Client: A histidine in a loop of the target, an archaeal HTH domain protein, marks one end of a site rich in acidic residues.

The target is: MRTVRDDDGTRYLLLKESTESSLVRDPETGEQQHLPNADLEPVDGESPLATAAEGVPDAARQVITAAHDERALGLLVELDDRGPLSVAELLSAYDLCESDLHGLLAEFRAAGLLAEATVHGQRGYDTTETASDGLAHLRD

The starting minibinder is: SYEAEVEALVERAAARVRSEEDEFALSRLRKRIRRAKIKYGASEEYRDIARELIAEFEEEVFGR

Computed backbone of the complex, before any changes:
């Protein structure tokens, strides 16, 4: 399976190559169609898995790659629903130790998913627009 | 447009906010409205859901 592009620069997954046309799949829509071979060019150096991942909205991809387990994802969801919350509130509400919480907060901040906030004069956090958008795509 | 209509309603509610707790509640309202826009687009369903969310916010914050 390979990445190809059409005359407009749109990228596809090449599913089956035939004599005059090829079956391709649009990674964003999942739709398959036959396109003329003359309109398609291979994209050298492009992983087909990277092309396939473009079918997932960018904000959702960022959440998926940064939230490594259920506790990390749960923290992000809780801040999206209840935020902004102070570090003190997070420590009192959840069974995370201080070092685990600070590690999660630092990782999410570096990923652009959390931003610092002041909550009743104390340091706290809230989700960024990127995190909220990503979660909105992932939640029902 | 439905998007412009919702934006105007939110800004009207936002202009009345005074306290830190009201600002936090407003921030959560904006997130809920944005989630509705992502799920339904700038549609009539989006407008109706946003109006309900705004009314709920206003009752919580101003209707005590």
């Amino acid at each position: 399976m390979r990445t190809v592009r059409d005359d407009d620069g749109t990228r596809y997954l090449l599913l089956k190559e035939s004599t005059e046309s090829s079956l391709v799949r649009d990674p964003e829509t999942g739709e398959q169609q036959h396109l003329p071979n003359a309109d398609l060019e291979p994209v050298d150096g492009e992983s087909p898995l990277a092309t396939a991942a473009e079918g997932v909205p960018d904000a959702a991809r960022q959440v998926i790659t940064a939230a490594h387990d259920e506790r990390a994802l749960g923290l992000l969801v809780e801040l999206d629903d209840r935020g902004p919350l102070s570090v003190a509130e997070l420590l009192s509400a959840y069974d995370l130790c201080e070092s685990d919480l600070h590690g999660l907060l630092a990782e999410f901040r570096a990923a652009g998913l959390l931003a610092e906030a002041t909550v009743h004069g104390q340091r706290g956090y809230d989700t960024t627009e990127t995190a909220s958008d990503g979660l909105a795509h992932l939640r029902d | 447009s439905y998007e412009a209509e919702v934006e105007a309603l939110v800004e009207r509610a936002a202009a009345r906010v005074r306290s830190e707790e009201d600002e936090f509640a407003l921030s959560r309202l904006r997130k809920r409205i944005r989630r509705a826009k992502i799920k339904y687009g700038a549609s009539e369903e989006y407008r109706d859901i946003a109006r309900e969310l705004i009314a709920e916010f206003e009752e919580e914050v101003f209707g005590r």

How do they meet?

Consultant: Through the binder's second helix. Its E20 and E21 meet that histidine, H120, while F24 and R28 lie against the target's V119 and R82 to P84. Binder K31, R34 and R35 face acidic side chains, and I38 rests on a target helix. All the structures and outcomes here are computed predictions, untested by experiment.

Client: What does R35->P do in the binder?

Consultant: It comes out behind in the prediction. Proline still touches target A136 but gives up arginine's salt bridges to D80 and D81, and binder R28 loses its hydrogen bond to target G83. Proline may also strain the helix.

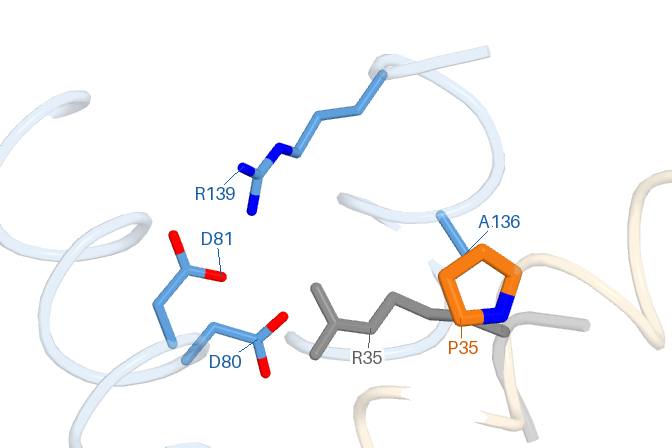
R35->P, with the old side chain gray, the new one orange, and target D80, D81, A136 and R139 blue. These views use one predicted model apiece and draw its polar contacts as dashes; only those that persist from model to model count as bonds in the text.

Client: And R34->I, next door?

Consultant: That falls far behind, with no reliably predicted binding arrangement. Arginine forms salt bridges with target E129 and D133, so a hydrophobic replacement probably leaves those acids without a partner.

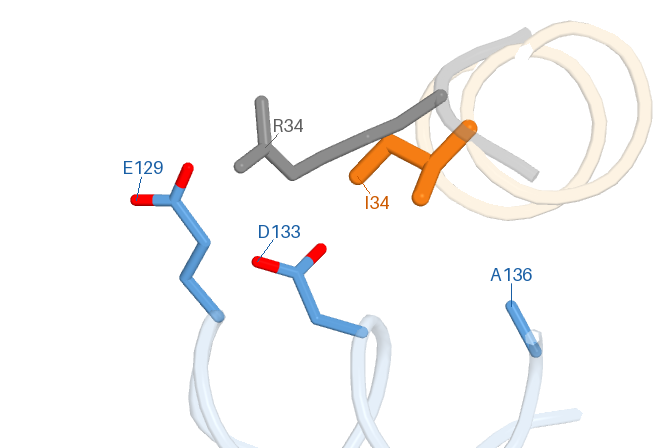
R34->I beside target E129, D133 and A136.

Client: How about E21->D/K31->Q?

Consultant: The prediction puts it far behind and cannot place the binder with confidence. Binder K31 pairs with target D126 and hydrogen-bonds to T127 and the backbone of L79 and D80. Neutral glutamine plausibly weakens that network, though this variant also shortens the side chain facing target H120.

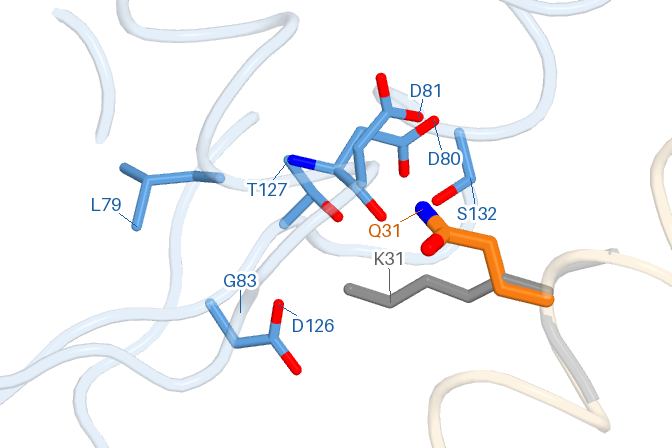
K31->Q laid onto the parent's pose, with target L79, D80, D126 and T127.

Client: What happens with E21->Q/F24->W/R28->E?

Consultant: It comes out far behind, its docking uncertain. Tryptophan may crowd target P84 and V119, where phenylalanine sits, and glutamate brings negative charge toward an acidic surface. The mutations' separate effects are unknown.

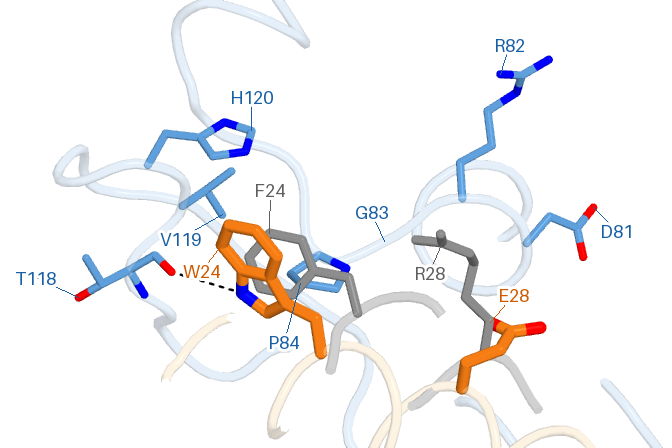
F24->W/R28->E near target R82, G83, P84 and V119.

Client: And K31->I/I38->Q?

Consultant: Far behind in the prediction, with no dependable complex. Isoleucine cannot make lysine's polar contacts, while glutamine puts a polar group where I38 lies against target D133, A136 and H137. Either could be costly.

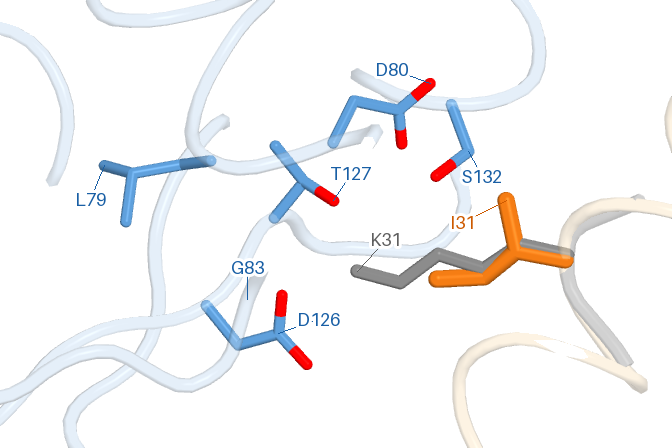
K31->I laid onto the parent's pose, among target L79, D80, D126 and T127.

Client: Where does E20->L/E21->Q land?

Consultant: Also far behind, and its position on the target is unresolved. Both glutamates hydrogen-bond to target H120, E20 to its backbone. Leucine's side chain cannot, and glutamine drops the charge, which may loosen this end of the helix.

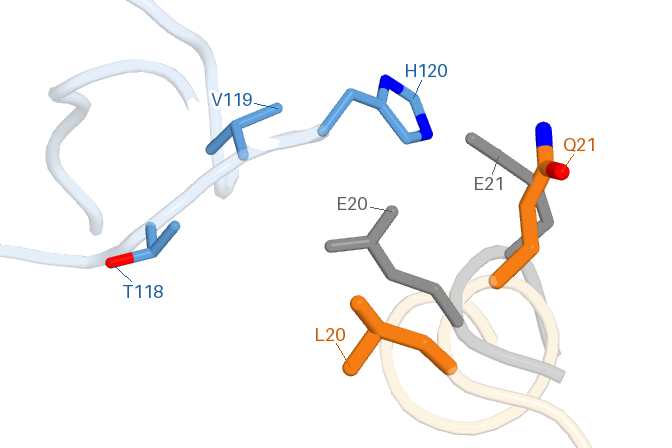
E20->L/E21->Q beside target T118, V119 and H120.

Client: What about K31->M/R34->E/K39->R?

Consultant: This variant ends up far behind, without a trustworthy placement. Methionine lacks lysine's charged tip, and glutamate would face target E129 and D133, probably repelling them. Binder K39 only grazes target D140, but its mutation cannot be judged separately.

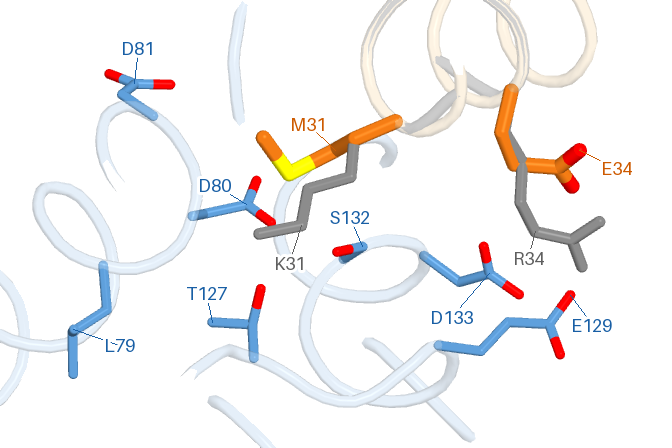
K31->M/R34->E laid onto the parent's pose, near target D80, T127, E129 and D133.

Client: How does E23->R/S27->N fare?

Consultant: It comes out ahead in the prediction and becomes the parent sequence. Serine hardly reaches target D126, whereas the longer asparagine hydrogen-bonds to it. Position 23 has no lasting contact before or after, though positive charge may suit this acidic site, so neither mutation gets sole credit. Binder E21 and K39 now rest against target H120 and D140 respectively, while binder E20 loses its hydrogen bond to H120.

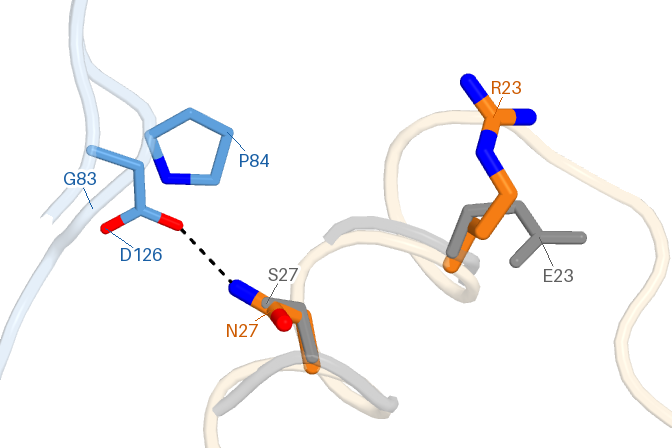
E23->R/S27->N with target G83, P84 and D126.

Client: And L9->A, in the first helix?

Consultant: It comes out about level and is not kept. Neither side chain engages the target. Binder E20 regains its bond to the target's H120 backbone, without evident benefit.

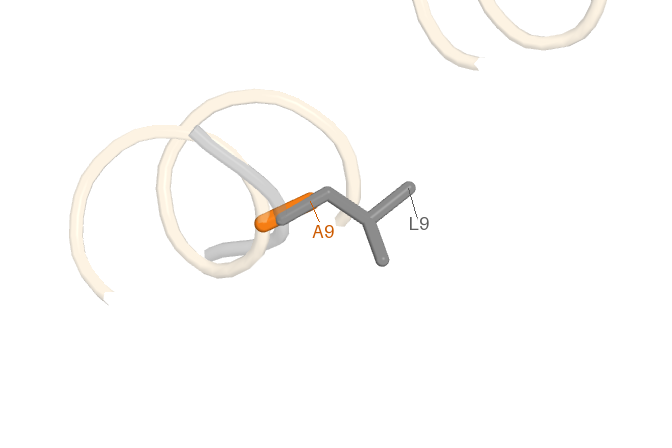
L9->A, with no target residue near enough to draw.

Client: What does E21->D do alone?

Consultant: The prediction puts it ahead, so it joins the parent sequence. Aspartate keeps the hydrogen bond to target H120 but loses glutamate's packing there, so the contacts don't explain the gain. The result points to K31->Q as the trouble in the earlier pairing, although the parent sequence differs.

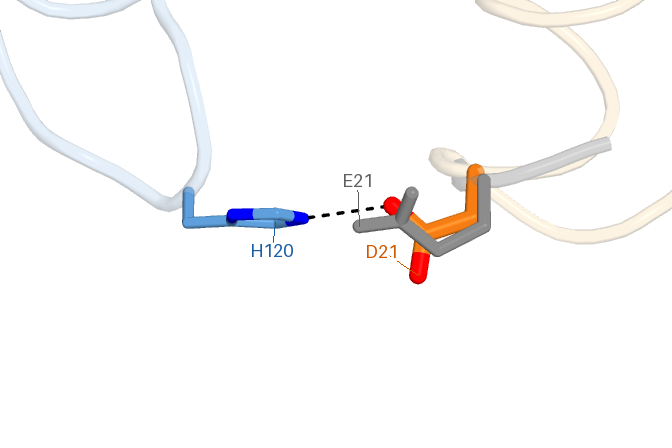
E21->D beside target H120.

Client: How about R35->Q/I38->R?

Consultant: Far behind, with no convincing bound arrangement. Glutamine cannot keep arginine's salt bridges to target D80 and D81, and a long, charged side chain may fit poorly in isoleucine's place against target A136 and H137.

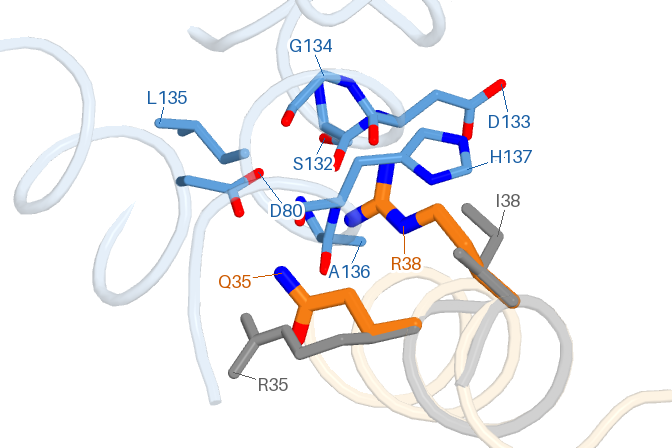
R35->Q/I38->R laid onto the parent's pose, with target D80, D133, A136 and H137.

Client: And R28->K?

Consultant: It comes out far behind in the prediction. Lysine still leans on target R82 but loses the hydrogen bond to the G83 backbone. Binder K31 also stops packing against target D80, although F24 picks up target H120. Charge alone seems insufficient here; arginine's reach and branched hydrogen-bonding tip probably matter.

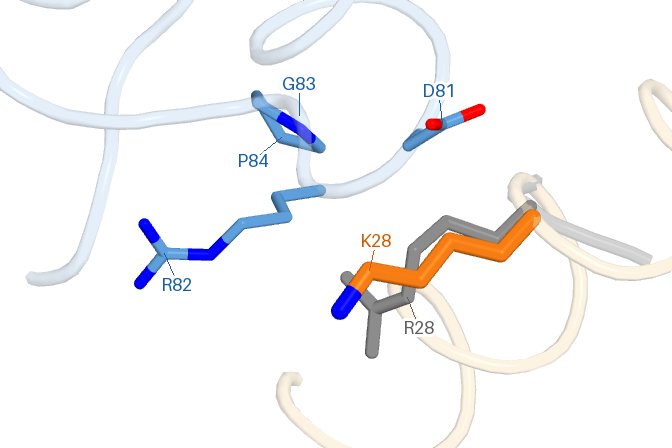
R28->K beside target D81, R82, G83 and P84.

Client: What comes of S19->T/N27->I/Y40->H?

Consultant: This one comes out ahead, and all three mutations enter the parent sequence. Position 27 trades its hydrogen bond with target D126 for packing against P84, whose nonpolar ring suits isoleucine. Binder K31 gains a hydrogen bond to the target's D80 backbone. Positions 19, in a loop, and 40, in the second helix, have no consistent target contact either way. I27 is the likeliest contributor, but no variant isolates it.

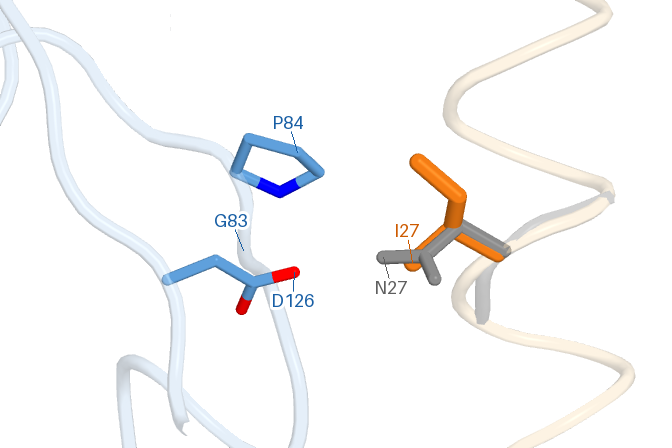
N27->I with target G83, P84 and D126.

Client: Where does D21->E/I38->V stand?

Consultant: Behind, in the prediction. Glutamate only brushes target H120, to which aspartate hydrogen-bonds, and the smaller valine keeps target A136 and H137 but loses D133. Both losses may contribute.

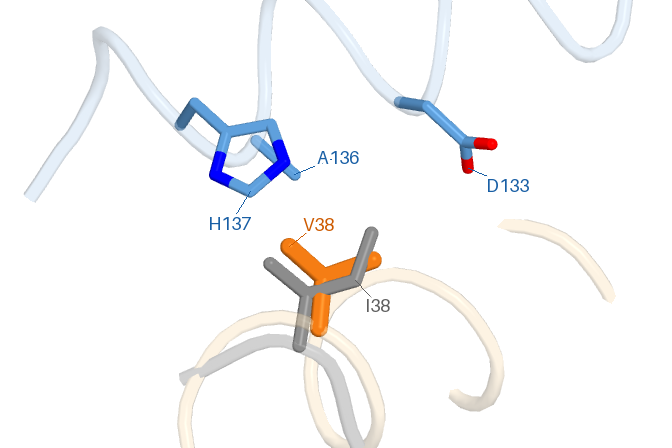
I38->V against target D133, A136 and H137.

Client: And I38->T/K39->Q?

Consultant: It drops far behind, and the binder's placement is uncertain. Threonine offers less nonpolar surface than isoleucine. In this parent sequence, K39 hydrogen-bonds to the backbone of target A136 and R139 and lies against D140, an arrangement glutamine may not reproduce.

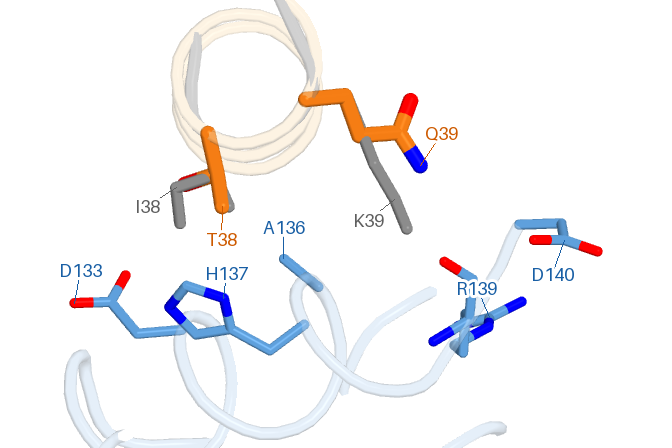
I38->T/K39->Q laid onto the parent's pose, near target A136, H137, R139 and D140.

Client: What about K31->E/I38->Y/K39->H?

Consultant: The prediction leaves it far behind, with no reliable complex to inspect. Glutamate would probably be repelled by target D80 and D126, tyrosine may be too bulky for isoleucine's spot, and histidine lacks lysine's reach.

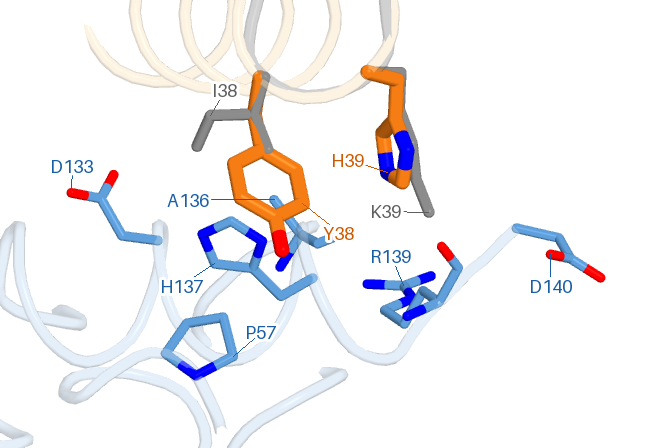
I38->Y/K39->H laid onto the parent's pose, with target D133, A136, H137 and D140.

Client: How does E20->T/K31->R do?

Consultant: It comes out far behind. Threonine loses glutamate's hold on target H120. Arginine keeps the salt bridge to target D126 and adds one to D80, but loses the hydrogen bonds to T127 and the L79 backbone. Lysine's compact tip may fit better, though the loss at position 20 could equally be responsible.

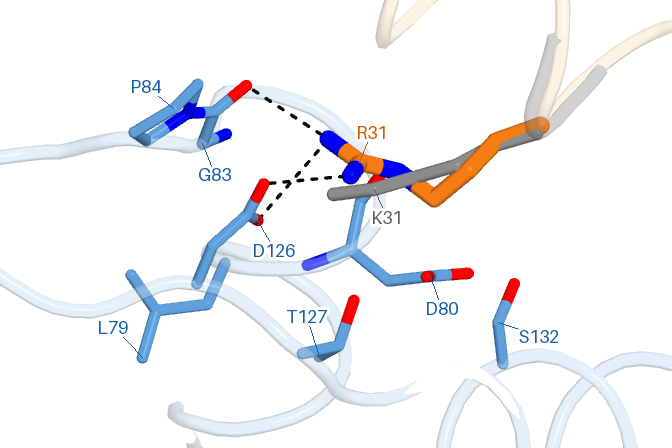
K31->R among target L79, D80, D126, T127 and S132.

Client: Which design is best overall?

Consultant: The one carrying S19->T/E21->D/E23->R/S27->I/Y40->H, which comes out far ahead of the start and has a confidently predicted interface.

Its sequence is: SYEAEVEALVERAAARVRTEDDRFALIRLRKRIRRAKIKHGASEEYRDIARELIAEFEEEVFGR

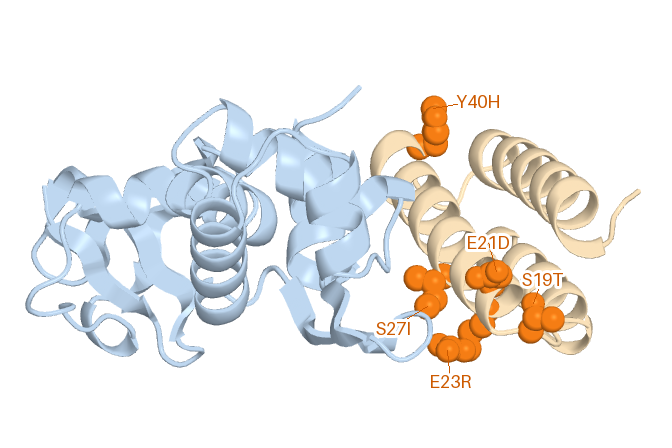
The final complex, with the target pale blue, the binder pale orange, and side chains changed from the start as orange spheres.

Client: So what does this target want from a binder?

Consultant: The predictions favor a helix with basic residues along the acidic surface: K31 between target D126, T127 and the L79 and D80 backbone, R34 against target E129 and D133, and R28 reaching the target backbone at R82 and G83. They favor nonpolar F24 and I27 on target P84, and I38 on target A136 and H137. At the ends, acidic E20 and D21 meet target H120, and K39 meets target D140. Support for several of these, including K31 and I38, comes only from contacts and combined mutations.

They disfavor lysine at 28, isoleucine at 34 and proline at 35, although R35's salt bridges are absent from the final model and may be dispensable. Every variant that replaces K31 or I38 comes out behind, so both look worth keeping.